# Tuning a minibinder against a bacterial YCII-related protein

An arginine projects from a helix of the target, a bacterial YCII-related domain-containing protein, with three glutamates for close neighbors. Beside this charged patch lie nonpolar side chains and an exposed loop, and a 93-residue helical minibinder is modelled across them. Every structure and binding effect here is a computer prediction, not a measurement.

Target sequence: MSTDGTYLAVFLSNKTSPRWRAWDAMSEEDRRAKAEAGVAAVKAWDAKHRDVIVYGGGPLGSTKRTSLEGVADAVNELTVFVVVRAPSHEAAAKLFENHPHMTIFPCDAVDVMPLLSGPSES

Starting binder: MLSKEMKVELDKIGLEVVSKITLETDMHEIRRLIEAAFKERGIDTRTEEGIFAFHLVLFEFSMLMQQKTEENIEKFRRMLERELARNERRLAQ

Structure prediction before any mutation:
């Protein structure tokens, strides 16, 4: 525990990717069945990794982008996040191999990055 | 994993929630609307089916909210209407 770091995992989905296009091309019934399977698989993944999930995060909504020009609506590729604890950056990334957000849902990838914090956190 | 009865209820919940959102509504409000709709219908989210149903509805709205436009909201509403009609027919069989 004291040697474990905290990592932010963010699932990425591009609405023009082949995976997203295939999702949109399904019938509504087939898409609903796929979503049911995906939700079940994500719940199983979460249960399997319960001890290392720091913050279960979840799906991200619409984006507001704040810049020097003010606040505007924006679109990005960020869809879901999870915060995990792991003994290394590579170990954290490997947790997400074959994750249901990519194998069932149409996320293209997951970026896993160290989440740096102050001295009172590990 | 969902019963035929629950599929009908989820489509009804979706239609109720979508009727209450605007371009200004964020995901926190949508989650509260879903929770209220579950409570109103007596769906216990402590059960396996209830928890699963909640996450399924929340997921479907999260996908809508990633490209929230008037056109996409209307598309989502019409999809739920078609799903409800289909699921009501299946329940009646």
């Amino acid at each position: 525990m004291s040697t474990d770091g905290t990592y932010l995992a963010v699932f990425l989905s591009n609405k023009t990717s082949p995976r997203w296009r295939a999702w949109d091309a399904m019938s509504e019934e087939d898409r609903r069945a796929k979503a049911e399977a995906g939700v079940a698989a994500v719940k199983a993944w979460d249960a399997k990794h319960r001890d290392v999930i720091v913050y279960g995060g979840g799906p991200l909504g619409s984006t507001k982008r704040t810049s020097l020009e003010g606040v505007a609506d924006a679109v990005n590729e960020l869809t879901v996040f999870v915060v995990v604890r792991a003994p290394s950056h590579e170990a954290a990334a490997k947790l997400f191999e074959n994750h249901p957000h990519m194998t069932i849902f149409p996320c293209d990838a997951v970026d896993v990055m160290p989440l740096l914090s102050g001295p009172s956190e590990s | 994993m969902l019963s035929k009865e629950m599929k009908v209820e989820l489509d009804k919940i979706g239609l109720e929630v979508v009727s209450k959102i605007t371009l200004e509504t964020d995901m926190h409000e949508i989650r509260r609307l879903i929770e209220a709709a579950f409570k109103e219908r007596g769906i216990d989210t402590r059960t396996e089916e209830g928890i699963f149903a909640f996450h399924l509805v929340l997921f479907e709205f999260s996908m809508l909210m990633q490209q929230k436009t008037e056109e996409n909201i209307e598309k989502f509403r019409r999809m739920l209407e078609r799903e409800l009609a289909r699921n009501e027919r299946r329940l009646a069989q």

That arginine is target Arg32, which initially forms salt bridges with binder Asp11 and Glu60. The binder's third and fourth helices supply most of the interface. Each variant makes substitutions in the parent sequence, meaning the best binder so far, and is compared with it.

Variant 1 is Phe59Tyr + Asn87Gln. In helix 3, Phe59 rests against target Phe105, while Asn87 in helix 4 has no steady partner. With these substitutions, predicted binding is essentially unaffected, and the parent stays. The tyrosine also reaches target Val39, Pro59 and His101, but the extra contacts bring no evident benefit.

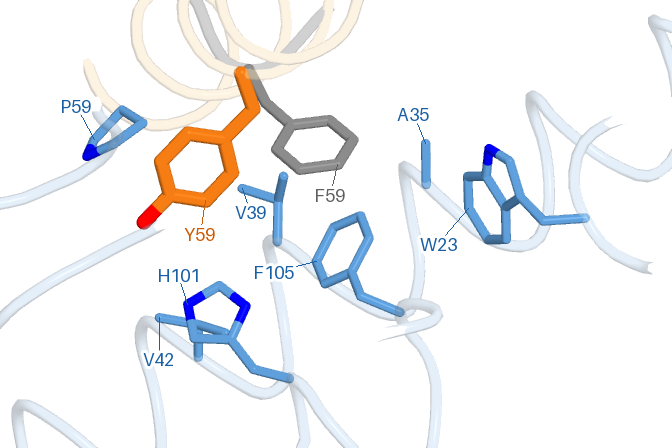
Phe59Tyr, with the old side chain gray, the new one orange and target residues blue, including Val39, Pro59, His101 and Phe105. In every panel, a dashed line is a polar contact in that particular model; the description keeps to bonds found in a majority of the models.

Variant 2 is Leu2Arg + Leu56Arg. Both leucines touch target Glu36, and Leu56, in helix 3, also meets target Ala35. The prediction is a worse binder, which is set aside. No reliable bound arrangement emerges, so contacts cannot explain the loss, though a long, charged side chain may fit poorly where Leu56 sits.

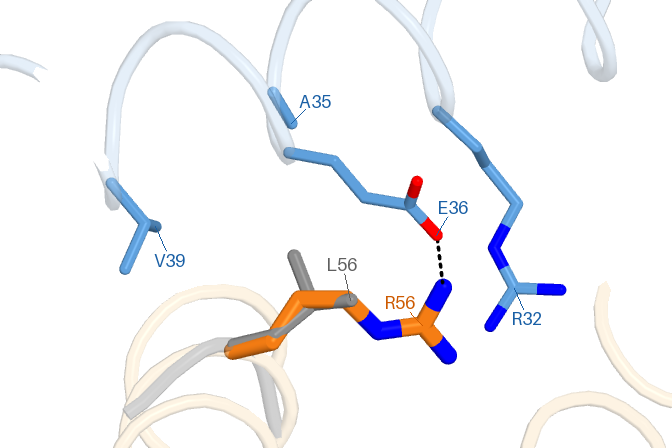
Leu56Arg beside target Arg32, Ala35, Glu36 and Val39.

Variant 3 is Ile51Ser + Phe52Leu, both in helix 3. Ile51 grazes target Lys43, and Phe52 lies against target Glu36, Val39 and Ala40. The computed effect is strongly favorable, and this becomes the parent sequence. The serine hydrogen-bonds to Lys43, while the leucine keeps Val39 and Ala40. A polar partner for the lysine and a smaller hydrophobe may let the helices settle together, although neither substitution is tested alone.

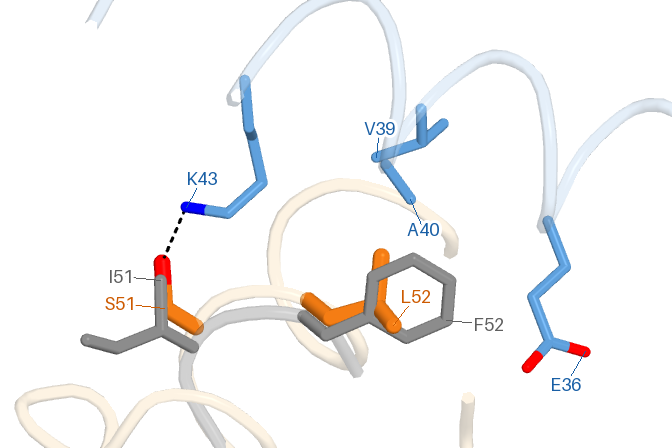
Ile51Ser + Phe52Leu with target Glu36, Val39, Ala40 and Lys43.

Variant 4 is Glu60Asp + Gln66Asn + Arg90Glu. Glu60 packs against and pairs with target Arg32, Gln66 hydrogen-bonds to the target backbone at Leu60 and Thr79, and Arg90 pairs with target Glu29. This variant is predicted to bind far more weakly than the parent. Asp60 keeps its salt bridge but loses the packing, Asn66 loses the hydrogen bonds, and Glu90 faces a like charge. Binder Asp11 also lets go of Arg32. Any of these could contribute.

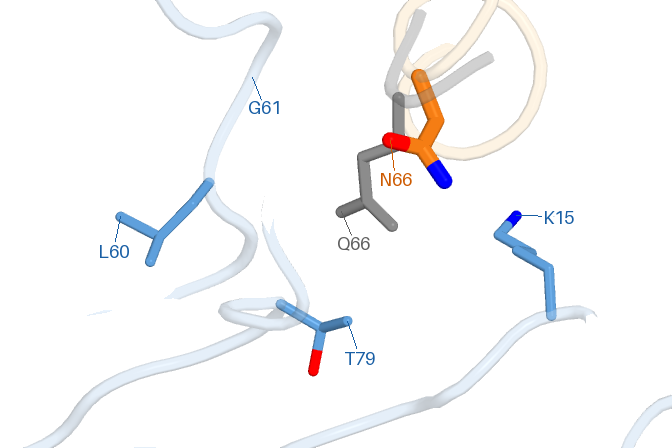
Gln66Asn with target Lys15, Leu60, Gly61 and Thr79.

Variant 5 is Phe59Ile + Gln67Met. Phe59 now contacts target Ala35, Val39 and Phe105, and the loop residue Gln67 brushes target Lys15. The pair hardly alters modelled affinity and is not kept. Ile59 meets target Pro59 and Phe105, and Met67 leans on Lys15, suggesting that position 59 can manage without an aromatic ring.

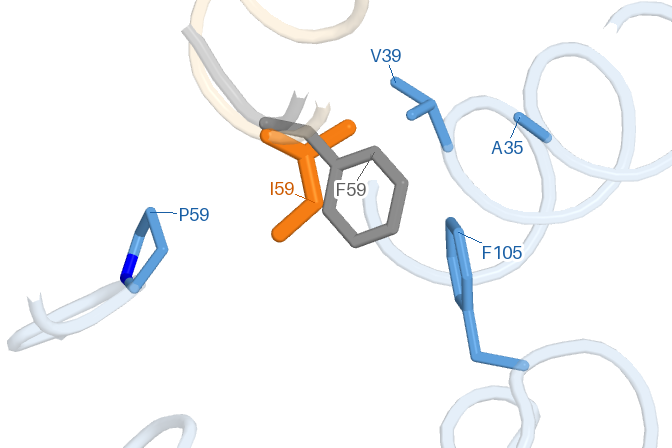
Phe59Ile among target Ala35, Val39, Pro59 and Phe105.

Variant 6 is Gln66Asn alone, shortening the side chain at the end of helix 3 that bonds to target Leu60 and Thr79. Were the binder to adopt it, the expected result would be about the same binding, so the parent stays. Asparagine only skims the target, which suggests that those bonds are dispensable and that variant 4's loss involves its other substitutions.

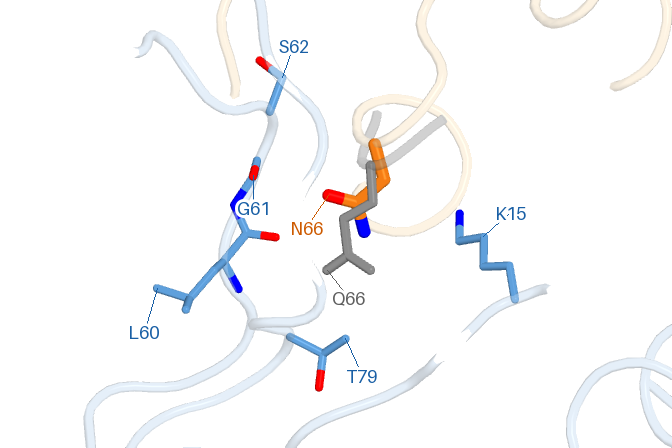
Gln66Asn near target Lys15, Leu60, Gly61, Ser62 and Thr79.

Variant 7 is Leu52Lys + Ser62Tyr + Arg86His. Leu52 covers target Val39 and Ala40, binder Ser62 touches target Pro59, and Arg86 lies along target Glu29. Under these substitutions, predicted binding is worse. The tyrosine adds hydrogen bonds to the target backbone, but the lysine trades Val39 for the target's positively charged Lys43, and the histidine scarcely reaches Glu29. Lost packing may outweigh the new bonds.

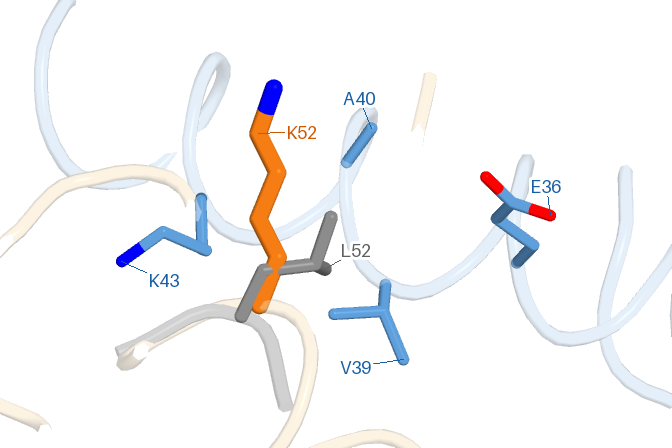
Leu52Lys with target Glu36, Val39, Ala40 and Lys43.

Variant 8 is Glu83Leu, in helix 4. The glutamate forms a salt bridge with target Arg32 but sits close to the negatively charged target Glu28. The prediction is a better binder, and it becomes the parent sequence. Leucine packs against target Glu28, Glu29 and Arg32. It probably relieves repulsion while covering the hydrocarbon stems of these charged side chains, a trade apparently worth a salt bridge.

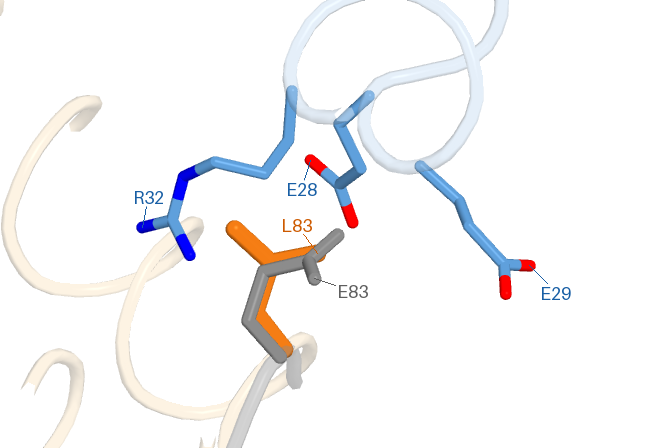
Glu83Leu facing target Glu28, Glu29 and Arg32.

Variant 9 is Leu52Ile, which moves the branch point of the side chain lying on target Val39 and Ala40. Its computed effect is negligible, and leucine stays. Isoleucine contacts target Lys43 instead, so this position seems to allow some latitude among medium-sized hydrophobes.

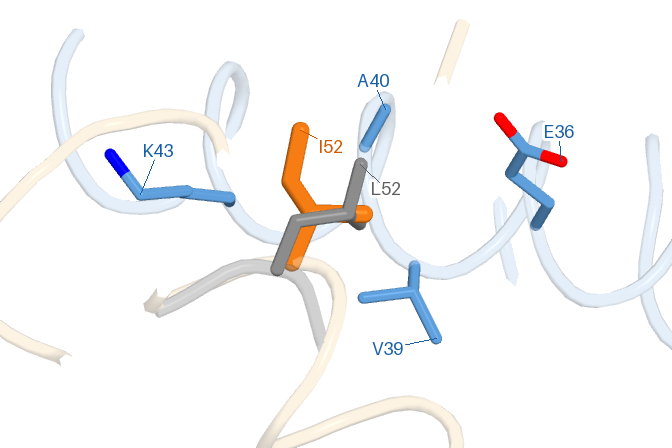
Leu52Ile with target Glu36, Val39, Ala40 and Lys43.

Variant 10 is Gln66Asn in the current parent, where glutamine both touches and hydrogen-bonds to target Leu60 and Thr79. This binder is predicted to bind about as strongly as the parent, which is retained. Asparagine again makes only glancing contact with the target loop, further evidence that little depends on these bonds.

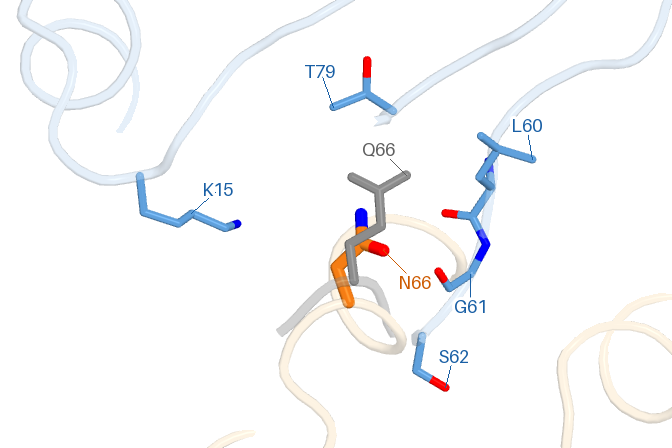
Gln66Asn beside target Lys15, Leu60, Gly61, Ser62 and Thr79.

Variant 11 is Glu60Asp + Leu83Phe. Both original residues press against target Arg32, and Leu83 also meets target Glu28 and Glu29. Together the changes decrease modelled affinity. Phenylalanine keeps leucine's partners, whereas aspartate again holds the salt bridge without the packing. The shorter acid is a plausible cause, though the bulkier ring could share the blame.

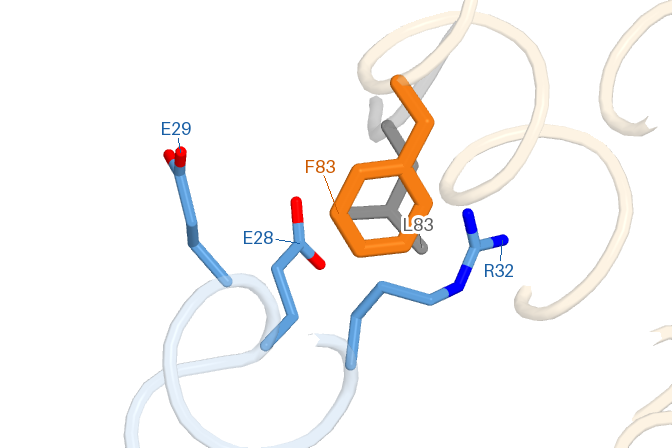
Leu83Phe facing target Glu28, Glu29 and Arg32.

Variant 12 is Ser51Asp + Arg90Gln. Ser51 hydrogen-bonds to target Lys43, and Arg90, in helix 4, pairs with target Glu29. Taking on both would leave expected binding about the same, and neither is kept. Asp51 makes a salt bridge with Lys43 while Gln90 gives up the one with Glu29. The effects may cancel, or both may be small.

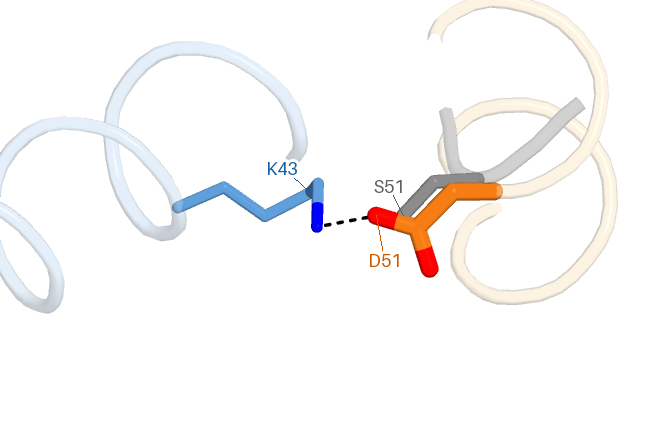
Ser51Asp next to target Lys43.

Variant 13 is Glu60Asp + Gln66Ile, replacing the helix 3 residues that hold target Arg32 and the target backbone at Leu60 and Thr79. With this pair, predicted binding is worse. Isoleucine finds no lasting contact, and aspartate once more loses the packing on Arg32. That recurring loss points toward position 60, without clearing the isoleucine.

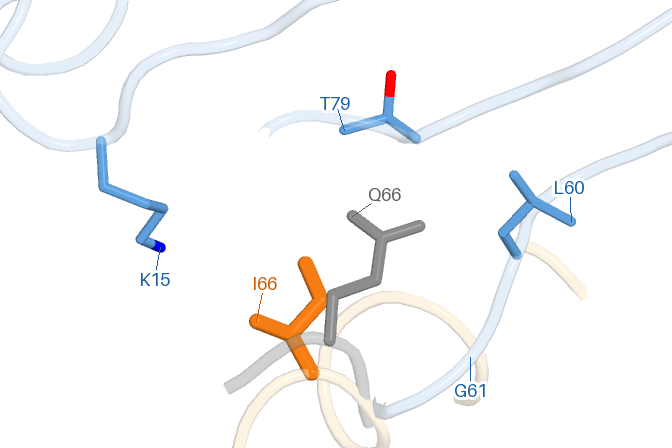
Gln66Ile with target Lys15, Leu60, Gly61 and Thr79.

Variant 14 is Ser51Phe + Glu60Asp + Met79Arg. Ser51 bonds to target Lys43, Glu60 holds target Arg32, and Met79, in helix 4, rests on target Glu28. The prediction is a far worse binder. Phe51 touches Lys43 without a hydrogen bond, Asp60 keeps only its salt bridge, and Arg79 puts positive charge near target Arg31. Repulsion plausibly compounds the other losses.

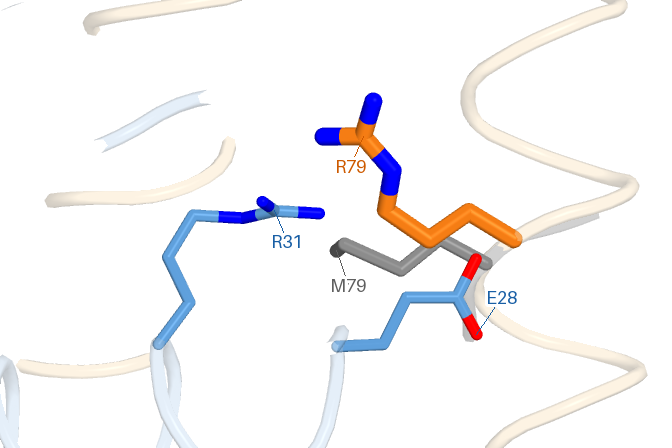
Met79Arg beside target Glu28 and Arg31.

Variant 15 is His55Phe + Met65Asp + Met79Glu. In helix 3, His55 grazes target Val39 and Lys43, and Met65 brushes target Gly61 and Ser62, while Met79 rests on target Glu28. The computed effect is favorable, and all three enter the parent sequence. Asp65 hydrogen-bonds to both backbone and side chain of target Ser62. Glu79 pairs with target Arg31 despite the nearby Glu28, and binder Lys75 gains a salt bridge with target Asp24. Phe55 remains peripheral, so the polar contacts are the likelier explanation, though no substitution is isolated.

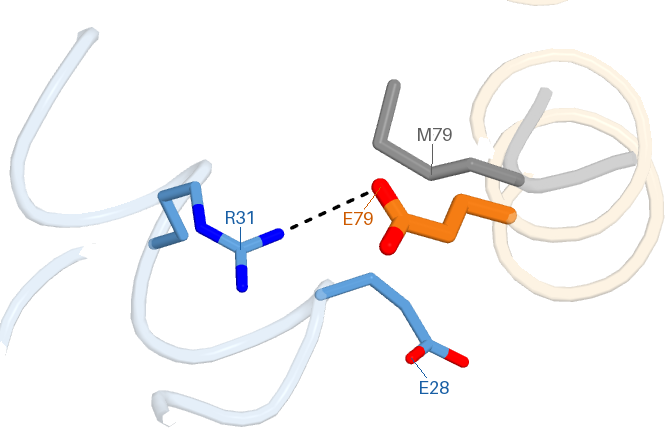
Met79Glu beside target Glu28 and Arg31.

Variant 16 is Glu60Trp, replacing the acid that both packs against and pairs with target Arg32. This variant is predicted to bind more weakly than the parent. Tryptophan keeps the packing but cannot form the salt bridge. Together with the aspartate variants, this suggests that Arg32 favors a partner with both negative charge and sufficient reach.

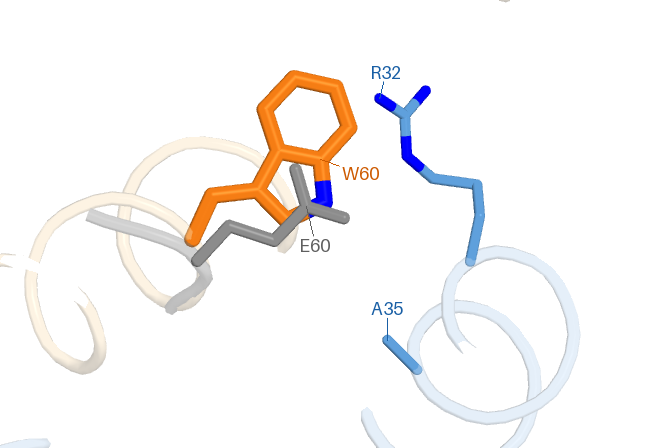
Glu60Trp with target Arg32 and Ala35.

The best design overall is variant 15, predicted to bind far better than the start, with a confidently modelled interface. It carries Ile51Ser + Phe52Leu + His55Phe + Met65Asp + Met79Glu + Glu83Leu.

Final binder: MLSKEMKVELDKIGLEVVSKITLETDMHEIRRLIEAAFKERGIDTRTEEGSLAFFLVLFEFSMLDQQKTEENIEKFRRELERLLARNERRLAQ

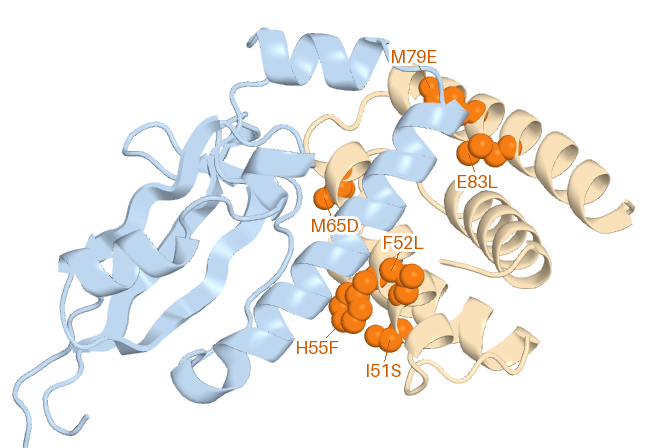
The final complex, with the target pale blue, the binder pale orange and side chains that differ from the start as orange spheres.

The predictions favor a binder that surrounds target Arg32 with both charge and packing: glutamate at binder position 60, supported by Asp11 and Leu56, and leucine at 83 over the stems of the charged patch. Farther along the target helix, they favor a small polar residue at binder position 51 for target Lys43 and a medium hydrophobe at 52 for target Val39 and Ala40. Acids at binder positions 65 and 79 appear to suit target Ser62 and Arg31, although the gains at these last four positions come from combined substitutions.

Binder position 59 tolerates tyrosine or isoleucine, and 66 tolerates asparagine. The predictions argue against losing the charge at 60 or putting glutamate at 83. With less certainty, they also disfavor shortening Glu60, placing positive charge at binder positions 52, 56 or 79, and setting an acid at 90 opposite target Glu29.